# Side-chain replacements in a minibinder against a Streptomyces RICIN domain-containing protein

The target is a RICIN domain-containing protein from Streptomyces.

Target sequence: MSSTLTRLASGVAALTAAVTFPVVTASPAAAEDSVQLQTGPKKCLEIKDGSSEDNAPLQQNSCSGEDWQRFTFEKSASGYEIKTFAGKCLMLGGQGRREGSPIVQNPCDKPSFHKDFRLHAQGDLVAIALYGFFLQVKDYSTLNGAPVVLERPAIDGSVQIFKRVK

Starting binder: MKKPKDLKDYFEAEKEFWKLLDEYFEKYGSPKGHKGIKSYKDLTDKQLSKLLDAFFRKLKKGEDPDDLDDIFKVL

This is the structural model for those sequences.
Amino acid sequence: MSSTLTRLASGVAALTAAVTFPVVTASPAAAEDSVQLQTGPKKCLEIKDGSSEDNAPLQQNSCSGEDWQRFTFEKSASGYEIKTFAGKCLMLGGQGRREGSPIVQNPCDKPSFHKDFRLHAQGDLVAIALYGFFLQVKDYSTLNGAPVVLERPAIDGSVQIFKRVK
Amino acid sequence: MKKPKDLKDYFEAEKEFWKLLDEYFEKYGSPKGHKGIKSYKDLTDKQLSKLLDAFFRKLKKGEDPDDLDDIFKVL
Repeated sequence: MSSTLTRLASGVAALTAAVTFPVVTASPAAAEDSVQLQTGPKKCLEIKDGSSEDNAPLQQNSCSGEDWQRFTFEKSASGYEIKTFAGKCLMLGGQGRREGSPIVQNPCDKPSFHKDFRLHAQGDLVAIALYGFFLQVKDYSTLNGAPVVLERPAIDGSVQIFKRVK
Repeated sequence: MKKPKDLKDYFEAEKEFWKLLDEYFEKYGSPKGHKGIKSYKDLTDKQLSKLLDAFFRKLKKGEDPDDLDDIFKVL
């Protein structure tokens, strides 16, 4: 009669192989089509602070090469949508279409008249219009953080022209 | 007004649209069938977009877009 007390080691590490598929690799095609929008002082338009949030404002800053300084122009039935790094559309912010209204990013499911720009292009130069108002750095400031707003056509149209740089 | 060819021409066309629109309201008050529209501020964003689309369609065809009564028909 042999009795051996066997202690069971209860250390079952359940290896659950959660099959997590890798995050879908992004298609490079949209990045190939993106451009910087350079201002007269040789600065870049950007989404403030690299924010991916709704209503994040369009502003001028030193060119950094970051993705939030890159935009894609996509033809639509009514004009051009301007897509941000966050997959959002530039559009009218604030309380309507009057002079001084800010430009922000929001989901692209908004009405075309808020986000479908008329594009006036000559080579790499572009003027960007909504309802006959043009995108402009406020007061043609040379400072970092200056907001982009809508203004009526300027007497000197050069303040409303941006250079598209691949 | 000529068919626009370059950025300067497009800026002048946009300026001309605003001039014509302001003059229209000053002269006539409101478009036919739209008594509540007395200035550009009474136009909705959609309505203003439609008027501008009609204005530029005429320019691109080489037509004279200065008859705003005709353009207002798109509303």

All structures and binding outcomes here are computed, and none has been measured.

## Helix 2 and the preceding loop

Round 1 pairs p.Asp22Ser with p.Leu48Ser, and the variant is predicted to bind more weakly than the starting design, our first incumbent. Binder Asp22 in helix 1 only grazes target Arg152, while Leu48 in helix 2 rests against target Tyr131. Losing that nonpolar surface may matter, but the variant has no reliable docking position to inspect.

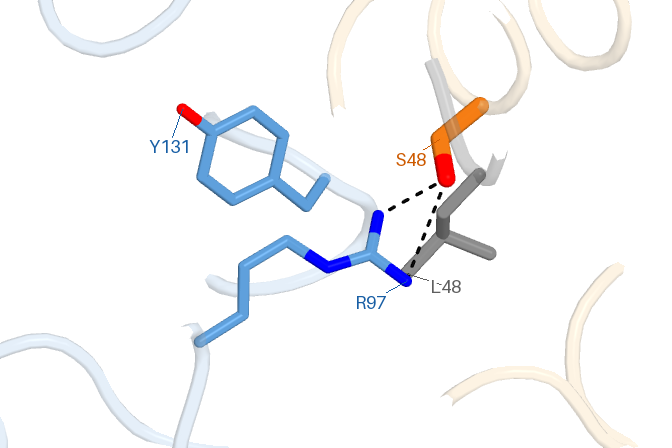
The p.Leu48Ser site near target Arg97 and Tyr131, with the old side chain gray, the new one orange and target residues blue. These views use one predicted model apiece and draw its polar contacts as dashes; a bond that most other predictions lack is treated as absent in the text.

Round 2 tries p.Tyr40Gln and p.Asp45Arg, for a predicted loss. Binder Tyr40, in the loop, originally brushes target Glu99, and Asp45 meets target Phe113 and Tyr131 while hydrogen bonding to His114. Arginine could be repelled by nearby target Arg97, though the variant's placement is too uncertain to tell.

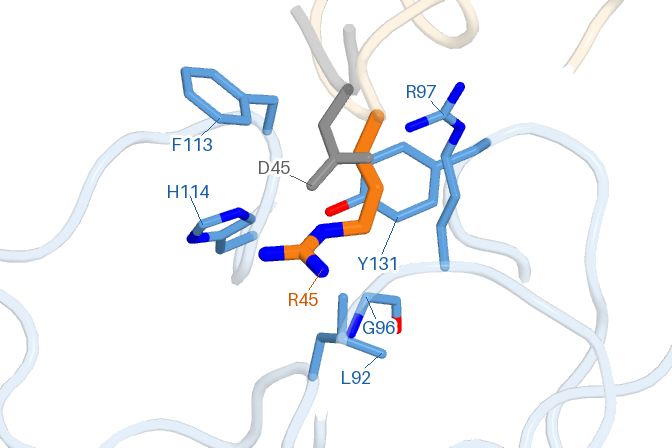
The p.Asp45Arg variant laid onto the earlier pose, near target Arg97, Phe113, His114 and Tyr131.

## The rim of the interface

In round 3, p.Tyr10Pro and p.Trp18Phe leave predicted binding about the same. Both sit in helix 1, where proline keeps tyrosine's contact with target His120. Phenylalanine cannot make tryptophan's hydrogen bond to the backbone of target Gly132, but it lies against Gly132, Phe133, Arg152 and Pro153, so aromatic packing may suffice.

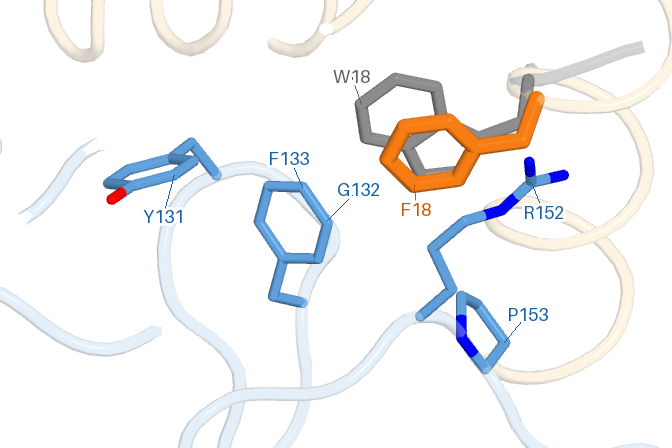
The p.Trp18Phe site with target Gly132, Phe133, Arg152 and Pro153.

Round 4, p.Leu43Thr with p.Phe56Met, is computed to be neutral. Binder loop position 43, previously without a steady partner, now hydrogen bonds to target Arg98. In helix 2, methionine gives up most of phenylalanine's contact with target Arg118 and His120. The effects may cancel, or both may be small.

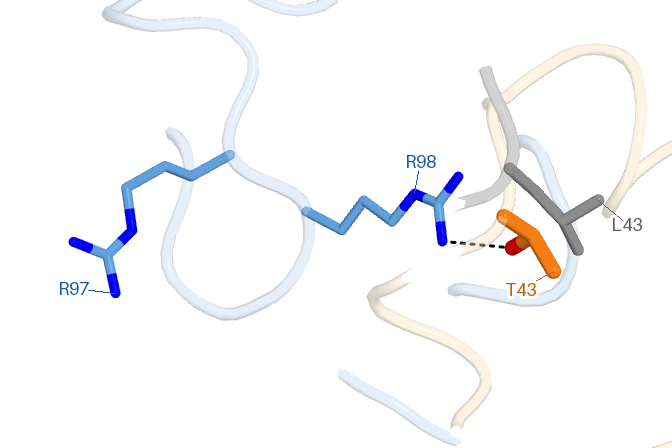
The p.Leu43Thr site beside target Arg97 and Arg98.

Round 5 combines p.Asp6Glu, p.Leu7Met and p.Asp45Ser with little predicted change. Binder position 6 loses a faint contact with target Gln122. Met7 fills leucine's place against target His120, Ala121, Gln122, Leu125 and Ile161, and also reaches Val126. Binder Ser45 retains only target Tyr131, suggesting that aspartate's other contacts are dispensable here.

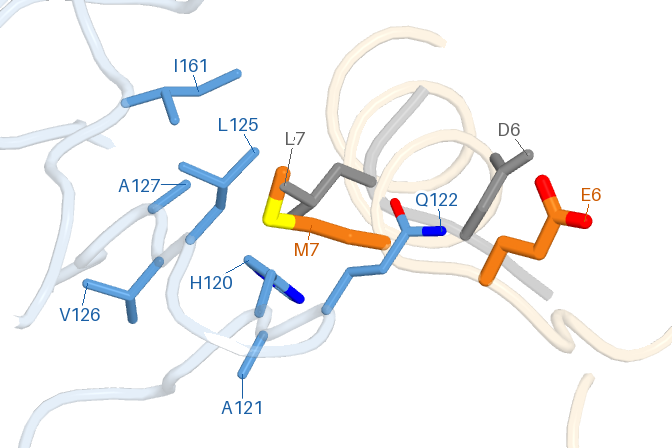
The p.Leu7Met and p.Asp6Glu sites with target His120, Gln122, Leu125, Val126 and Ile161.

Round 6 brings back p.Tyr40Gln, now with p.Lys46Ile, and is computed to be unfavorable. Binder Lys46 in helix 2 normally leans on target Phe113, but the variant cannot be placed with confidence. Glutamine at 40 is shared with round 2, which makes it a suspect, although it is never tested alone.

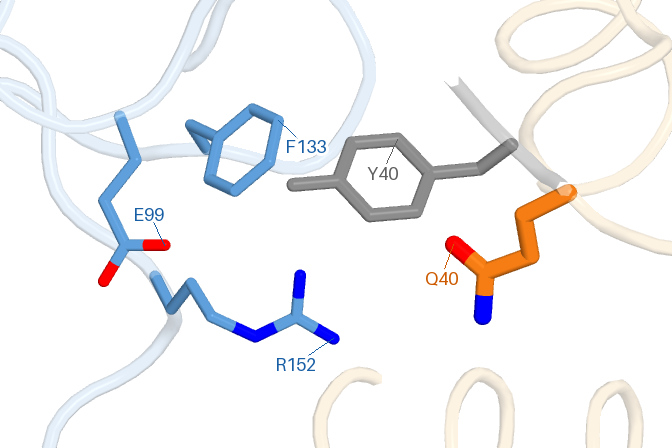
The p.Tyr40Gln site near target Glu99, Phe133 and Arg152.

With p.Tyr10Gln alone, round 7 shows no real predicted difference. Glutamine stays against target His120 and adds a hydrogen bond, while binder Phe56 loses touch with that histidine. An extra hydrogen bond need not help, since polar groups give up water to form it.

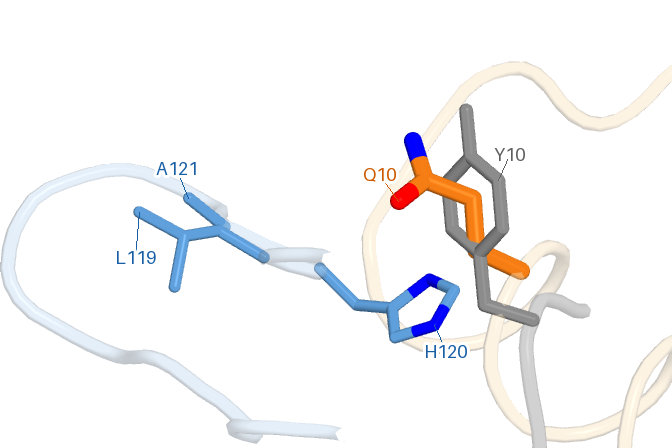
The p.Tyr10Gln site with target Leu119, His120 and Ala121.

Round 8 tests p.Tyr10Phe and p.Tyr40Ile, and predicted binding holds level. Binder Phe10 still meets target His120 without the hydroxyl, and position 40 trades a glancing contact with target Glu99 for one with Arg98. Neither position appears to require tyrosine.

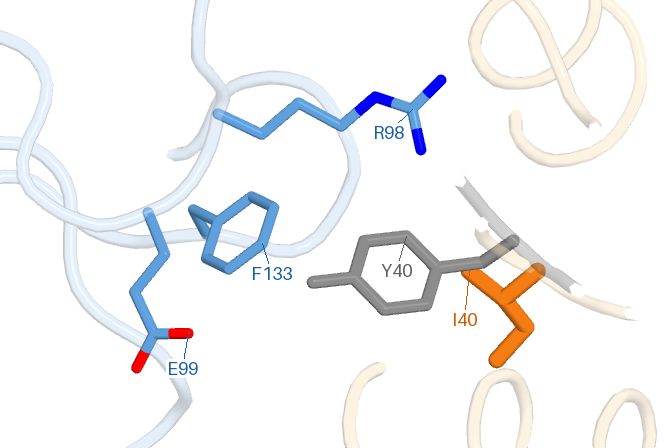
The p.Tyr40Ile site near target Arg98, Glu99 and Phe133.

Round 9 introduces p.Lys46Glu and p.Leu48Arg, a predicted loss. The original binder residues lie against target Phe113 and Tyr131, respectively, and no trustworthy arrangement emerges for their replacements. As in round 1, a polar residue displaces Leu48, hinting that this spot prefers a hydrophobic side chain.

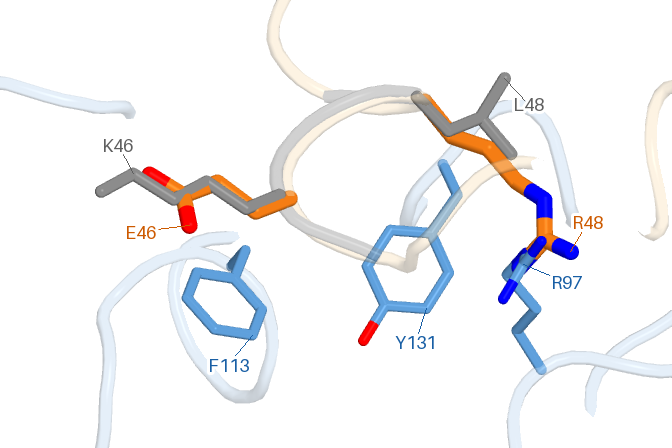
The p.Leu48Arg and p.Lys46Glu variant laid onto the earlier pose, near target Arg97, Phe113 and Tyr131.

## Helix 1 against target Phe134

Round 10 makes the single replacement p.Glu14Ser, which is predicted to bind much more tightly and becomes the incumbent. Binder Glu14 forms a salt bridge with target Arg118, hydrogen bonds to His120 and touches Phe134. Serine drops those polar links and sits against Phe134 and Pro153, while binder Tyr10 also reaches target Phe134. Plausibly, fitting a long, charged side chain beside this nonpolar surface costs more than the salt bridge repays.

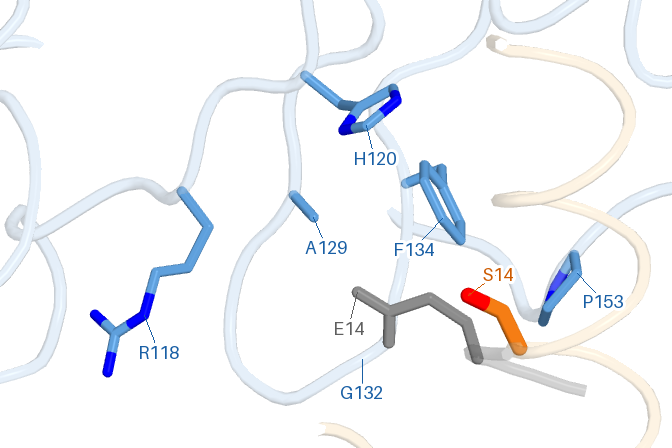
The p.Glu14Ser site with target Arg118, His120, Phe134 and Pro153.

Round 11, p.Phe11Ile plus p.Leu52Met, gives a large predicted loss. Binder Phe11 spans target Ala127, Phe134, Gly157, Gln160 and Ile161, whereas isoleucine misses Ala127 and Gln160. In helix 2, Met52 keeps target Gly132 but loses Tyr131. Both replacements stay hydrophobic, so shape is the likely problem, at either site or both.

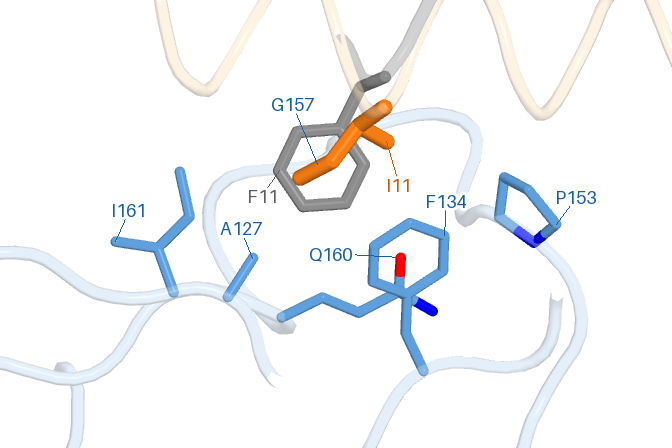
The p.Phe11Ile site with target Ala127, Phe134, Gly157, Gln160 and Ile161.

## The patches around target Tyr131 and Pro153

In round 12, p.Asp6Asn and p.Leu52Val yield a predicted gain, and both are carried forward. Binder Asn6 skims target Gln122 as aspartate does, and Val52 keeps leucine's contacts with target Tyr131 and Gly132. The unchanged contacts do not explain the result or show which replacement is responsible.

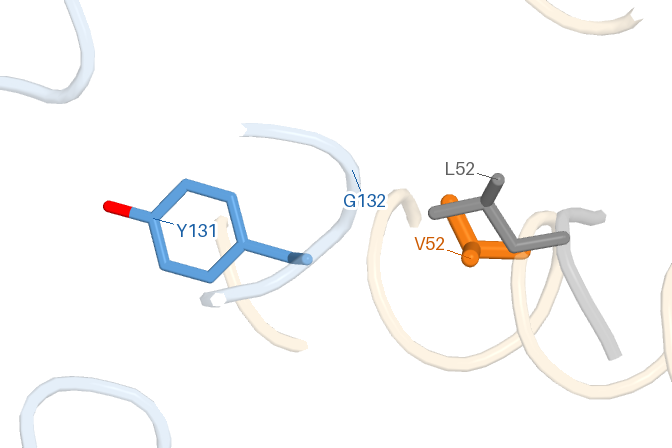
The p.Leu52Val site against target Tyr131 and Gly132.

Round 13 tries p.Lys46Leu, computed to be about even with the incumbent, which stays. Leucine makes fuller contact with target Phe113 than lysine's now marginal one. The binder evidently needs no positive charge here, so charge removal alone is unlikely to explain rounds 6 and 9.

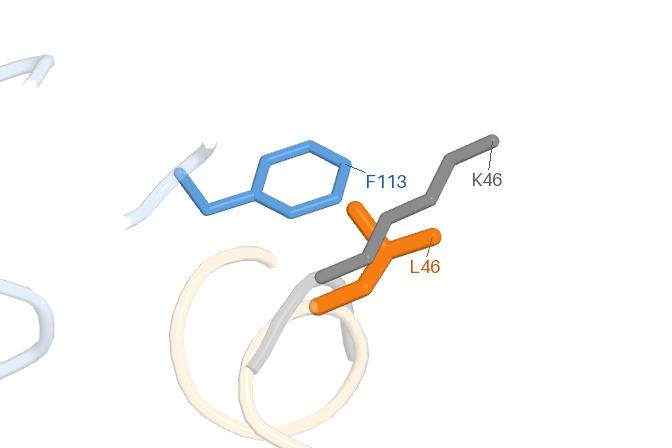
The p.Lys46Leu site beside target Phe113.

Round 14 combines p.Tyr10Thr, p.Lys15Arg and p.Leu43Ile, and the result is predicted to bind more tightly, making it the incumbent. Binder Thr10 still touches target His120 but gives up the hydrogen bond to it and the Phe134 contact that tyrosine has by now acquired. In helix 1, Arg15 keeps target Pro153, lies along Ile155 and shifts lysine's hydrogen bond from the backbone of Ile155 to that of Ala154. Binder Ile43 gains a backbone hydrogen bond to target Arg98. Arginine's broader reach may help, but no replacement is isolated.

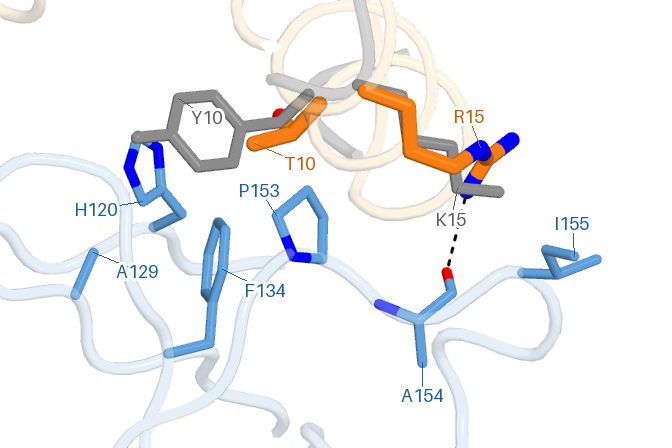
The p.Lys15Arg and p.Tyr10Thr sites with target His120, Phe134, Pro153, Ala154 and Ile155.

## Around target Arg98 and Arg118

Round 15, p.Asp45Glu with p.Phe56Ile, is computed to be unfavorable. In the incumbent, binder Asp45 forms a salt bridge with target Arg98 and a hydrogen bond with Tyr131. The longer glutamate pairs with target Arg97 instead and loses that hydrogen bond. Binder position 56 moves from grazing target His120 to contacting Arg118, and Val52 separates from target Tyr131 and Gly132. Since serine is tolerated at 45, extra length may disturb the seating of helix 2, though Ile56 could also be responsible.

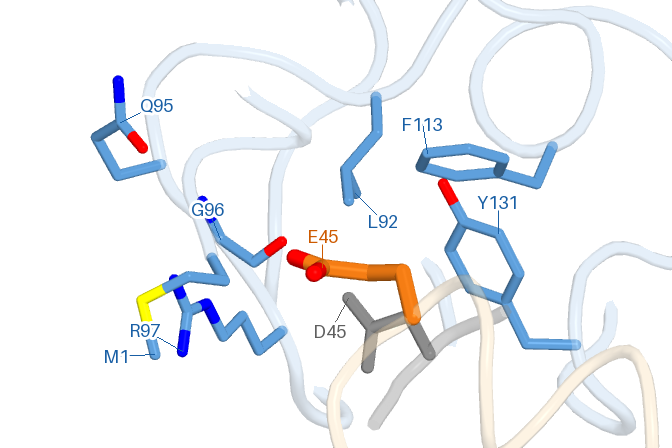
The p.Asp45Glu site near target Arg97, Phe113 and Tyr131.

Round 16 pairs p.Val52Ile with p.Asp53Tyr and is predicted to bind more weakly. Binder Ile52 holds target Gly132 but loses Tyr131, as methionine does in round 11. Next door, tyrosine reduces binder Asp53's salt bridge with target Arg118 to a passing contact. Either loss could account for the outcome.

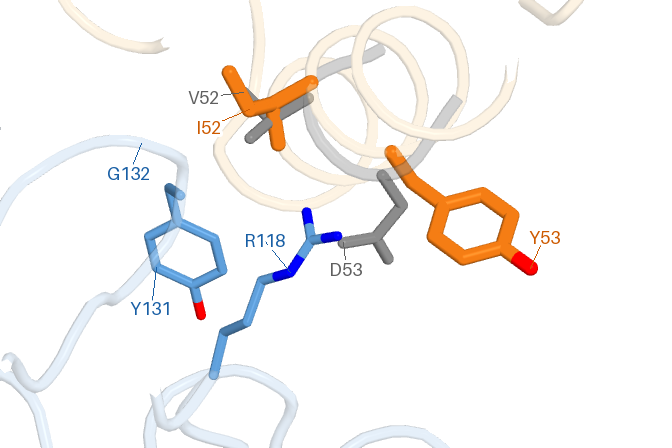
The p.Val52Ile and p.Asp53Tyr sites with target Arg118, Tyr131 and Gly132.

Round 17 applies p.Phe11Ile and p.Ser14Glu, for a large predicted loss. Binder Ile11 keeps phenylalanine's partners this time and adds target Pro153, while Glu14 restores the salt bridge to target Arg118. Elsewhere, binder Leu7 and Arg15 lose their hydrogen bonds to target Gln122 and Ala154. Undoing round 10 could explain much of the drop, so the cost of Ile11 remains uncertain.

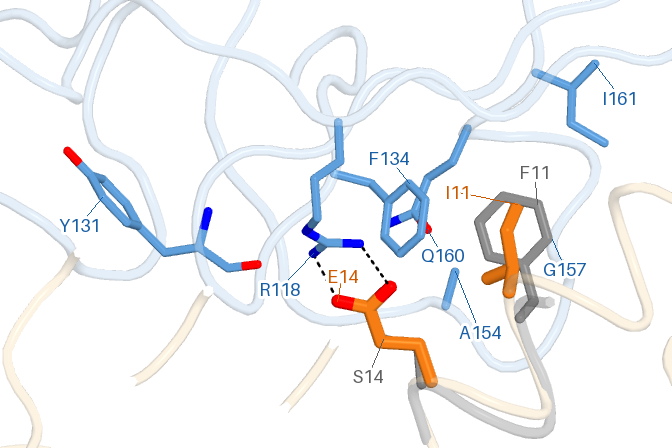
The p.Phe11Ile and p.Ser14Glu sites with target Arg118, Phe134, Gly157, Gln160 and Ile161.

## The whole interface

The best design comes from round 14 and carries p.Asp6Asn, p.Tyr10Thr, p.Glu14Ser, p.Lys15Arg, p.Leu43Ile and p.Leu52Val. It is predicted to bind much more tightly than the start, with a confidently modelled interface.

Final binder: MKKPKNLKDTFEASREFWKLLDEYFEKYGSPKGHKGIKSYKDITDKQLSKLVDAFFRKLKKGEDPDDLDDIFKVL

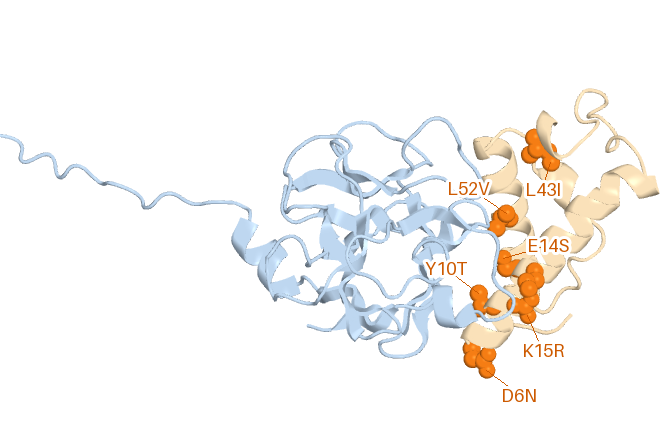
The whole final complex, with the target pale blue, the binder pale orange and side chains that differ from the start as orange spheres.

On binder helix 1, the predictions favor a small, uncharged residue at 14, facing target Phe134 and Pro153. This is the only gain traced to a single replacement. Around it, they support leucine or methionine at 7 against target Leu125 and Ile161, phenylalanine at 11 against Phe134, and an aromatic ring at 18 against Phe133. Arginine suits binder position 15 along target Pro153 to Ile155, and position 10 is permissive.

On helix 2, the predictions favor Leu48 and a compact Val52 against target Tyr131, a short side chain at 45, and Asp53 opposite target Arg118, although this evidence comes from combined replacements.

The clearest thing to avoid is glutamate at binder position 14, despite its salt bridge. Isoleucine at 11, glutamine at 40, long charged residues at 45, polar residues at 48 and tyrosine at 53 also warrant caution, as they appear only in predicted losses.